# Designing a minibinder against a tetratricopeptide repeat protein

The target is a tetratricopeptide repeat-containing protein from Pseudomonadota, or possibly one domain of it. The site is a largely helical, hydrophobic surface near its N-terminus, bordered by charged residues. All structures and binding effects described here are computed, not measured.

Target sequence: MKATTEILQLLSEVGYMACFKGDSVRSQAIMEGVDAIAREQSSIKMGVAVAKMYAGDMDGAISIFRDQVLAKEPDHMSAKCFLGIALNLSGEADEARTLFEEVSLRGNSDEKGIADFYLSK

Starting binder, 67 residues: SKEKRQKLIETLYILFIELEEAVKRGDEAERKRIMEALRKAVKENGFDPDEAEEVFLLIFQRLIEAQ

Backbone model:
Amino acid sequence: MKATTEILQLLSEVGYMACFKGDSVRSQAIMEGVDAIAREQSSIKMGVAVAKMYAGDMDGAISIFRDQVLAKEPDHMSAKCFLGIALNLSGEADEARTLFEEVSLRGNSDEKGIADFYLSK
Amino acid sequence: SKEKRQKLIETLYILFIELEEAVKRGDEAERKRIMEALRKAVKENGFDPDEAEEVFLLIFQRLIEAQ
């Protein structure tokens, strides 16, 4: 079981790589496949939501970040960071700014850097 | 190491693409090469090759069925 969890996390990272390379079709397929096996892991739900963002489905991504990740883990700074990005792209700038302000205060150095970039706009 | 893990991730991504192409054209020799490459890569990074292959193929099957 522990090895299976680590393998699923490894393959979710493959899904992220596909996403960042612009291969949104494979990214979504990989993330949804891992999610179907992993069941109810917030780190896997993050991958599904991010793949939806890169596929252009901002509403789907926002729903997952809010209702599946942050509902279970209200202090998940990466989810708040990505949710902020999706909200900005959807035109919800005030809500996005509130999230980035929280990430800027409470996130790790990478998350803070992203949040601070968006706050400077 | 982060560099070793990143290389493994890139290798697995390439193997997904190659496997999809090999299956599409029915190239059994290439499919076998890809599965051996998969097993070697995950084993060298401390994963159980039998378990990693099983999970990889389950995800691959869903990818093929979704298209």

The binder meets the site mainly through helices 1 and 3. Residues of the target are marked as such, and all others belong to the binder. Each variant is built on and compared with the reference, the best design so far, which is initially the starting binder.

## Variant 1: R5Y/L8F/E51L

R5 forms a salt bridge with target E13, L8 touches target L10, and E51 lies against target A3, T4 and I7, hydrogen-bonding to T4. The combination is predicted to be neutral, and the reference stands. Y5 and F8 both meet target L10, while L51 keeps target A3 and I7. Nonpolar contact may offset the lost polar interactions.

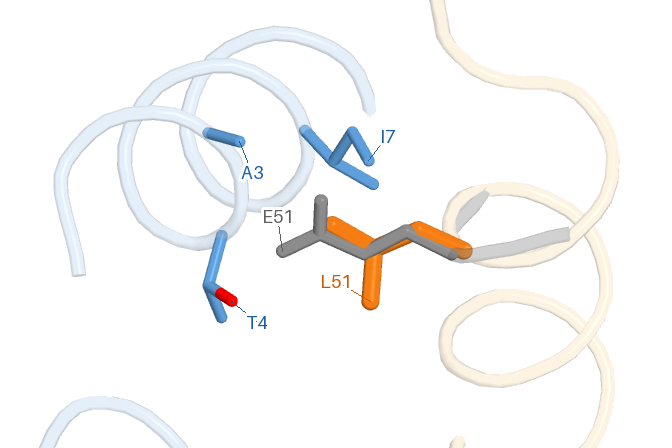
E51L near target A3, T4 and I7, with the old side chain gray, the new one orange and target residues blue. Only one of the repeated predictions is pictured each time, with dashes for its possible hydrogen bonds; some don't hold up in repeat predictions, and the text doesn't count them.

## Variant 2: F47I/L63G

The loop residue F47 rests against target E6, I7 and L10, and L63 against target R26 and A29. This variant is expected to be a stronger binder and becomes the reference. I47 keeps only target I7, and G63 merely grazes the surface. F16 shifts from target L11 and V14 toward R26 and A29, suggesting that removing the leucine makes room for its ring.

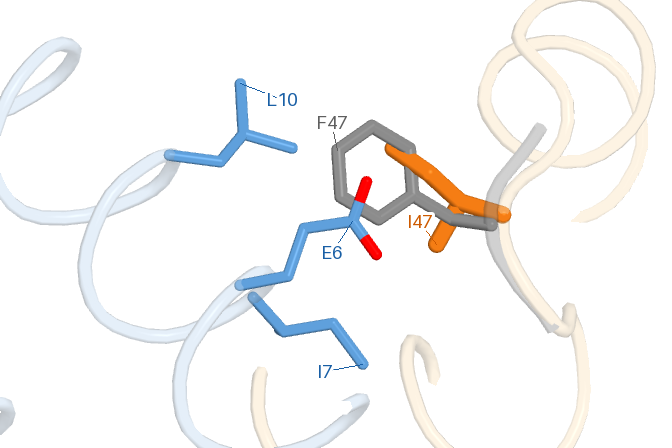
F47I beside target E6, I7 and L10.

## Variant 3: I9S/E10I/E51A

I9 contacts target E13, V14 and M17, E10 also meets target M17, and E51 hydrogen-bonds to target T4. Together the mutations are predicted to be deleterious. All three new side chains make only faint contact. Serine, small and polar, is probably a poor cover for the valine and methionine, although its effect is not isolated.

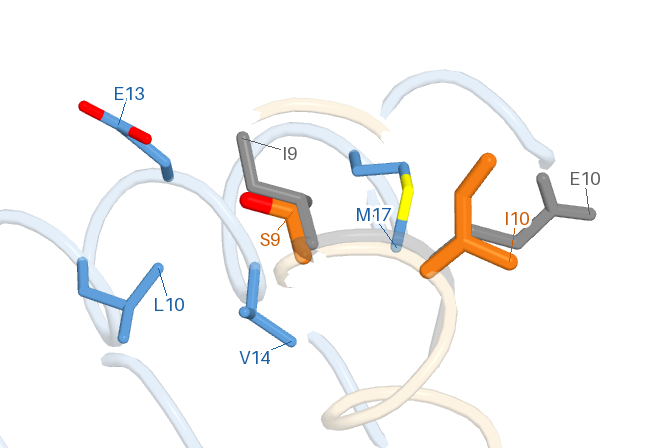
I9S and E10I with target L10, E13, V14 and M17.

## Variant 4: R5F/F56Y

R5 pairs with target E13, and F56 touches target L11. The predicted effect is neutral, so neither mutation is kept. F5 makes no lasting contact, while Y56 preserves the contact with target L11. As in variant 1, the salt bridge appears dispensable.

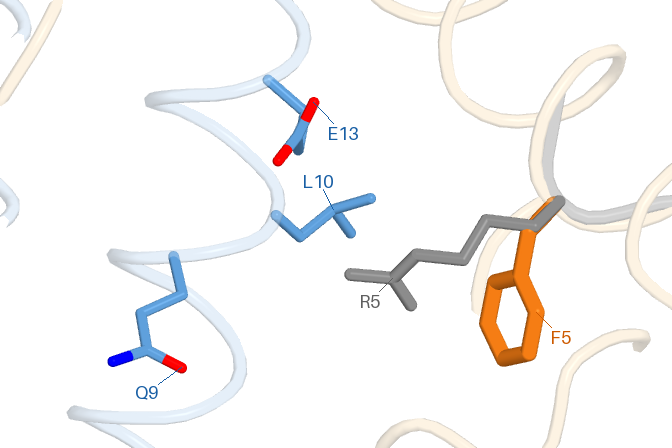
R5F near target Q9, L10 and E13.

## Variant 5: R5K/L12V/R62Y

R5 bridges to target E13, L12 spans target L10 and V14, and R62 leans on target A36. A weaker binder is expected. K5 retains the bridge and Y62 gains target E32 and G33, but V12 loses target L10, and Y13 loses contact with target D23 and R26. Valine may be too short to fill the leucine's place.

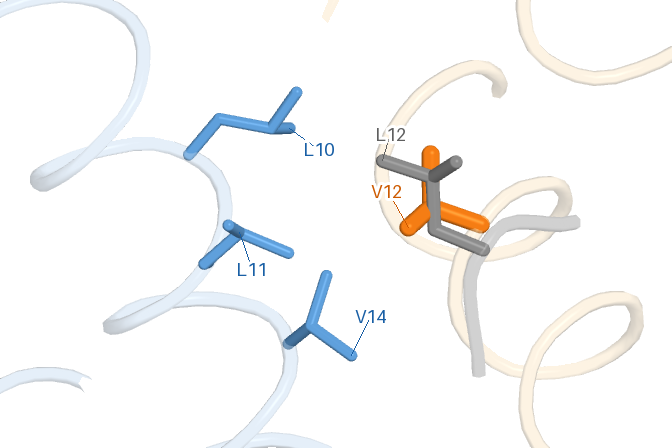
L12V with target L10, L11 and V14.

## Variant 6: E51K/L58A/G63L

E51 hydrogen-bonds to target T4, L58 contacts target I37, and G63 skims target A29 and G33. This set is predicted to be deleterious. K51 keeps only target I7, and A58 scarcely reaches target I37. L63 reclaims target R26 and A29 as F16 loses them, consistent with the two side chains competing for space.

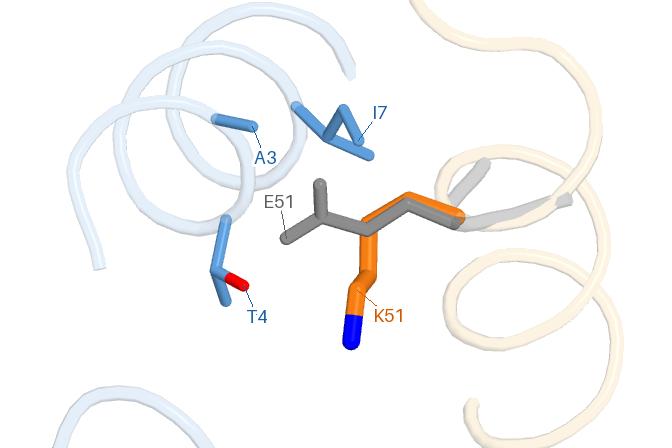
E51K near target A3, T4 and I7.

## Variant 7: Q6M/E20D/E51P

Q6 brushes target M17, E20 forms a salt bridge with target R26, and E51 meets target A3, T4 and I7. The mutations are predicted to be beneficial, and all three enter the reference. M6 remains peripheral and D20 keeps the bridge. P51 gives up the hydrogen bonds but touches target I7, now joined by A52. Proline may steady the beginning of helix 3, though the contacts alone do not explain the gain.

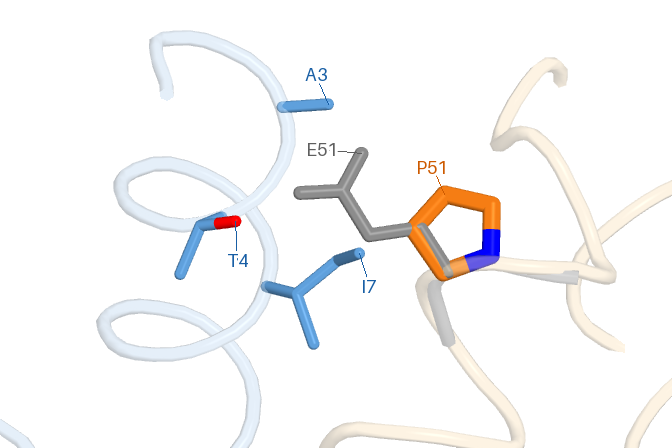
E51P with target A3, T4 and I7.

## Variant 8: M6K/L8E

M6 lightly touches target M17, and L8 lies against target L10. The result is expected to be a much weaker binder. K6 stays marginal, E8 has no stable contact, and F16 slips from target R26, A29 and I30 toward L11 and V14. A carboxylate beside the target's leucine is a plausible cause, since it replaces hydrophobic contact with a charge that prefers water.

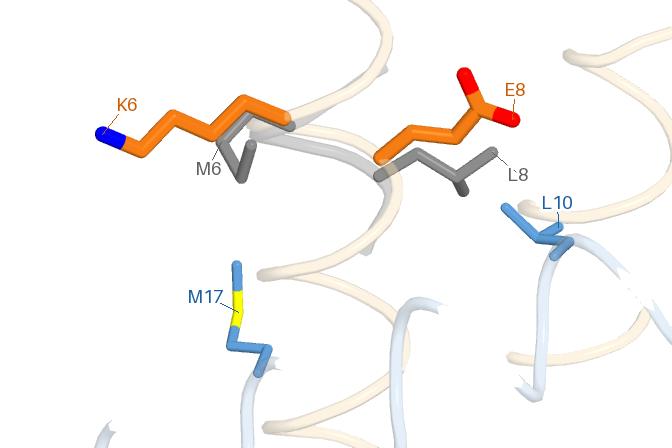
L8E and M6K with target L10 and M17.

## Variant 9: E44K/E54V/R62K

E44 and E54 have no steady contact with the target, while R62 touches target A36. The prediction is deleterious. K62 still meets target A36, and the other two positions remain off the interface. The contacts offer no explanation, but altered charge or helix stability could contribute.

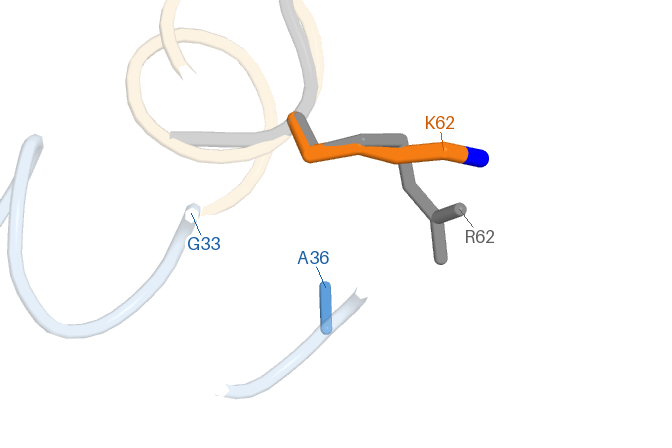
R62K near target G33 and A36.

## Variant 10: L58A/G63L

L58 contacts target I37, and G63 sits lightly over target A29, E32 and G33. The pair is expected to give a weaker binder. The pose shifts, with A58 meeting target M1 instead of I37. L63 takes target A29, and F16 again loses target R26 and A29. Lost packing at position 58 and crowding at 63 may both matter.

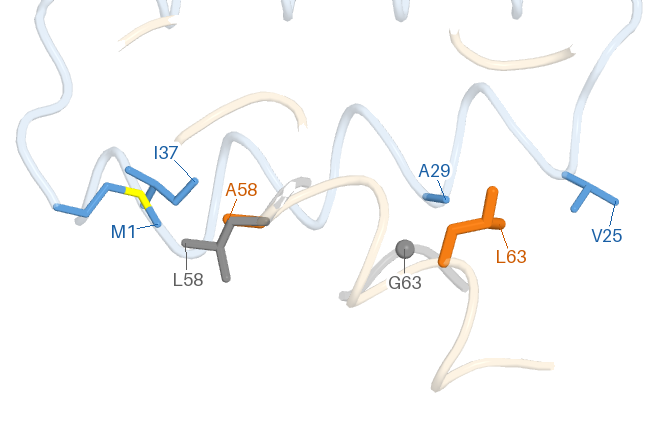
G63L and L58A with target M1, V25, A29 and I37, the old binder laid onto the new pose.

## Variant 11: K4R/F60L/R62K

Of these residues only R62 steadily touches the target, at A36. The changes are predicted to be deleterious. K62 reaches target G33 and A36, while R4 and L60 stay out of contact, so the interface gives no clear reason. R62K is shared with variant 9, which casts suspicion on it without isolating it.

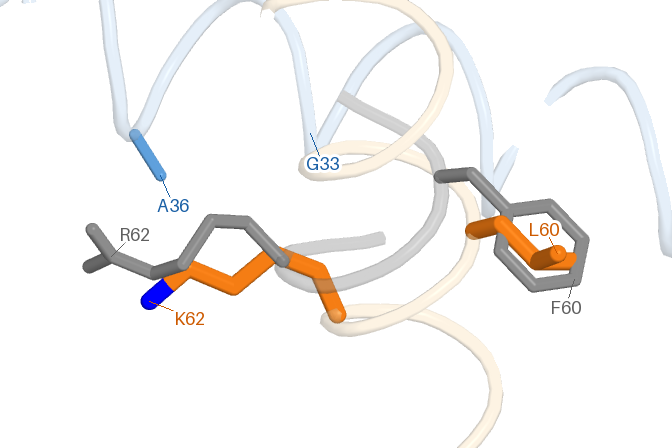
R62K and F60L, with target G33 and A36.

## Variant 12: K43E/L58A

K43 lies away from the interface on helix 2, and L58 rests against target I37. Once again, a weaker binder is expected. E43 makes no contact, and A58 trades target I37 for M1. With glycine retained at position 63, this result points more directly to a need for the leucine's reach at 58.

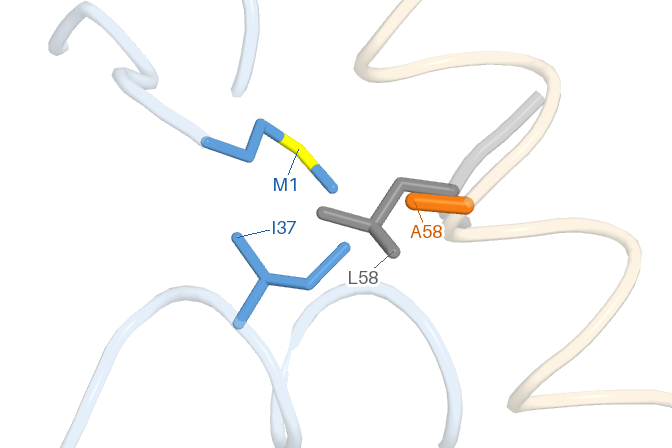
L58A with target M1 and I37.

## Variant 13: M6W/L12W

M6 grazes target M17, and L12 contacts target L10 and V14. Introducing the tryptophans is predicted to be deleterious. W6 settles against target M17 and W12 adds target I7 and L11, but L8 loses target L10 and F56 loses target L11. The large ring at position 12 seems to displace its neighbors, so a broader footprint need not mean a better fit.

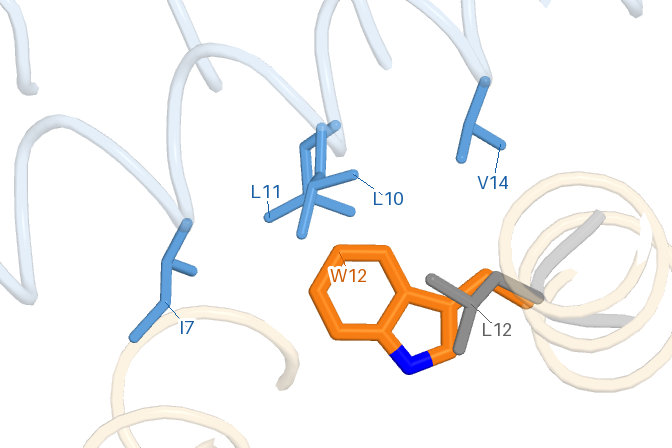
L12W with target I7, L10, L11 and V14.

## Variant 14: I17W/V55F/L58V

I17 touches target R26, V55 meets target I7 and L8, and L58 meets target I37. This variant is expected to be a weaker binder. W17 keeps its partner, F55 spreads to target T4, L11 and I37, and V58 contacts target G33 and I37. Meanwhile Y13 loses target M17, and K24 approaches the like-charged target R26. The added bulk may force a less favorable seating.

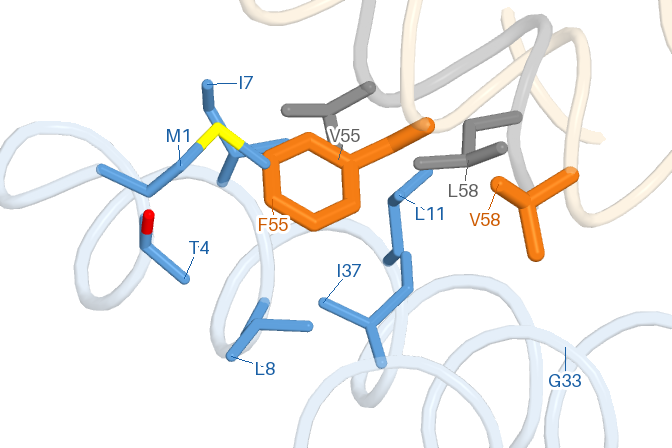
V55F and L58V with target T4, I7, L8, L11, G33 and I37.

## Variant 15: A52M/V55F/F56I

A52 touches target I7, V55 target I7 and L8, and F56 target L11. The combined effect is predicted to be deleterious. M52 keeps target I7, F55 exchanges target L8 for T4 and I37, and I56 falls out of contact. F16 and Q67 both lose target A29. As in variant 14, phenylalanine at 55 may be too large.

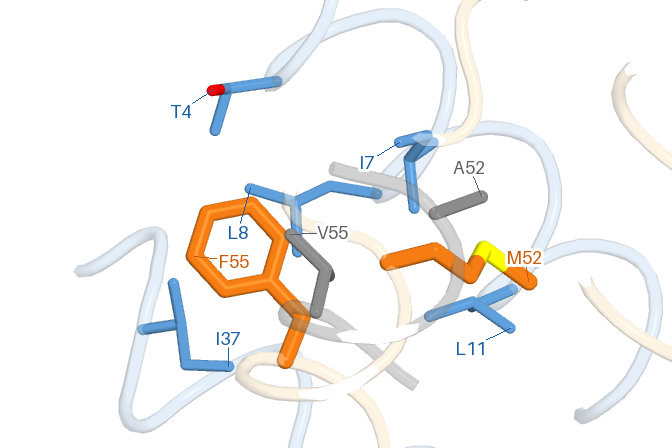
V55F and A52M with target T4, I7, L8, L11 and I37.

## Variant 16: E21D/V55L

E21 is in marginal contact with target R26, and V55 lies against target I7 and L8. These mutations are predicted to be neutral and are not retained. D21 withdraws from the target, while L55 keeps target I7 and swaps L8 for I37. Position 55 apparently accepts a modestly larger aliphatic side chain.

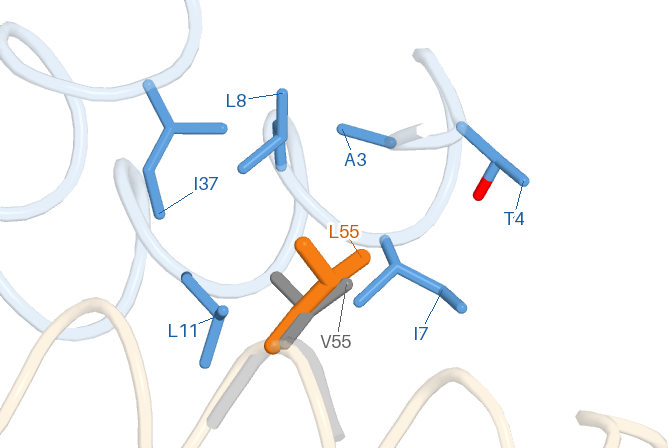
V55L among target T4, I7, L8, L11 and I37.

## Variant 17: D20E/P51E/G63L

D20 pairs with target R26, P51 touches target I7, and G63 skims target A29, E32 and G33. Restoring the starting residues is expected to yield a weaker binder. E20 keeps the salt bridge and E51 regains a hydrogen bond to the backbone of target T4. However, A52 loses target I7, and F16 loses target R26 and A29, as with every return of L63. The hydrogen bond seemingly cannot compensate.

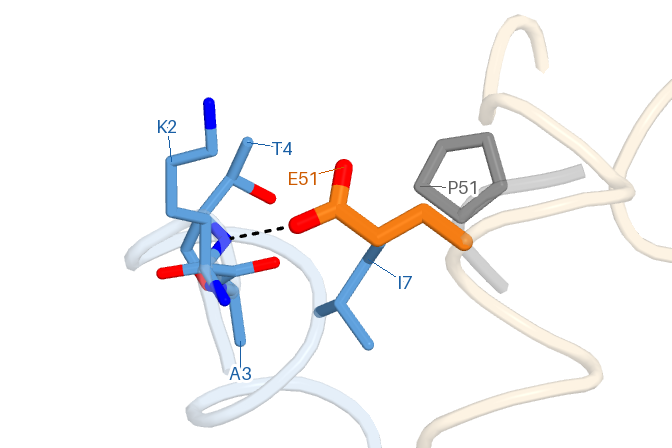
P51E with target K2, A3, T4 and I7.

## Variant 18: Y13L/A52G/Q67F

Y13 lies along target M17, A18 and K21 and hydrogen-bonds to target D23. A52 touches target I7, and Q67 target Q28 and A29. The set is predicted to be strongly deleterious. L13 meets target V14, M17 and A18 but loses K21 and D23. G52 hardly reaches target I7, and F67 keeps its partners. Losing the tyrosine's reach and hydroxyl probably matters, and glycine may also loosen helix 3.

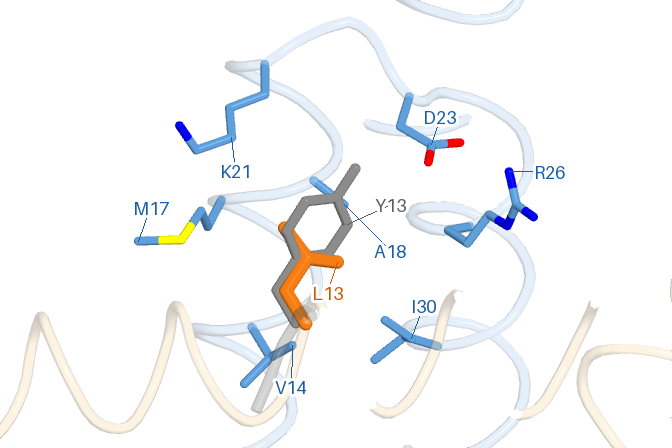
Y13L with target V14, M17, A18, K21 and D23.

## Variant 19: Y13E/G63S

Y13 contacts target M17, A18, K21 and D23, while G63 sits close to target A29, E32 and G33. A far weaker binder is expected. The complex cannot be modelled reliably, so no new contacts can be assigned. Glutamate would remove the aromatic ring and could repel target D23, although serine at 63 may contribute too.

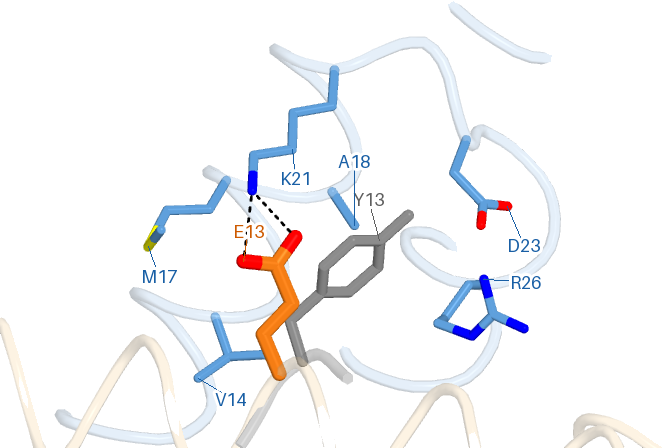
Y13E near target M17, A18, K21 and D23.

## The final design

The best design is variant 7, which carries Q6M/E20D/F47I/E51P/L63G. It has a confidently modelled interface and is expected to be a stronger binder than the starting design.

Final sequence: SKEKRMKLIETLYILFIELDEAVKRGDEAERKRIMEALRKAVKENGIDPDPAEEVFLLIFQRGIEAQ

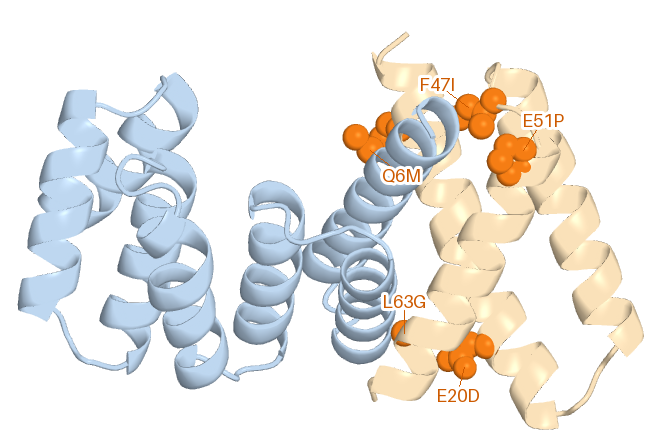
The final complex, with the target pale blue, the binder pale orange and side chains that differ from the start as orange spheres.

## What this target wants from a binder

Because the mutations came in groups, individual preferences remain inferences. On helix 1, the predictions favor tyrosine at 13, covering target M17 and A18 while hydrogen-bonding to target D23. They also favor hydrophobic residues at 8, 9 and 12 over target L10, V14 and M17. An acidic residue at 20 pairs with target R26, whereas the salt bridge from position 5 appears optional.

Around target I7, L8, L11 and I37, the favored arrangement is I47, P51, a small A52, valine or leucine at 55, and leucine at 58, supported by F56 and I59. Arginine is the preferred residue tried at 62, and glycine at 63 seems to leave room for F16 against target R26, A29 and I30.

The predictions argue against acidic residues at 8 or 13, shortened side chains at 9, 12 or 58, large rings at 12 or 55, and leucine at 63. Overall, they favor hydrophobic side chains sized to their space over those that simply touch more of the target.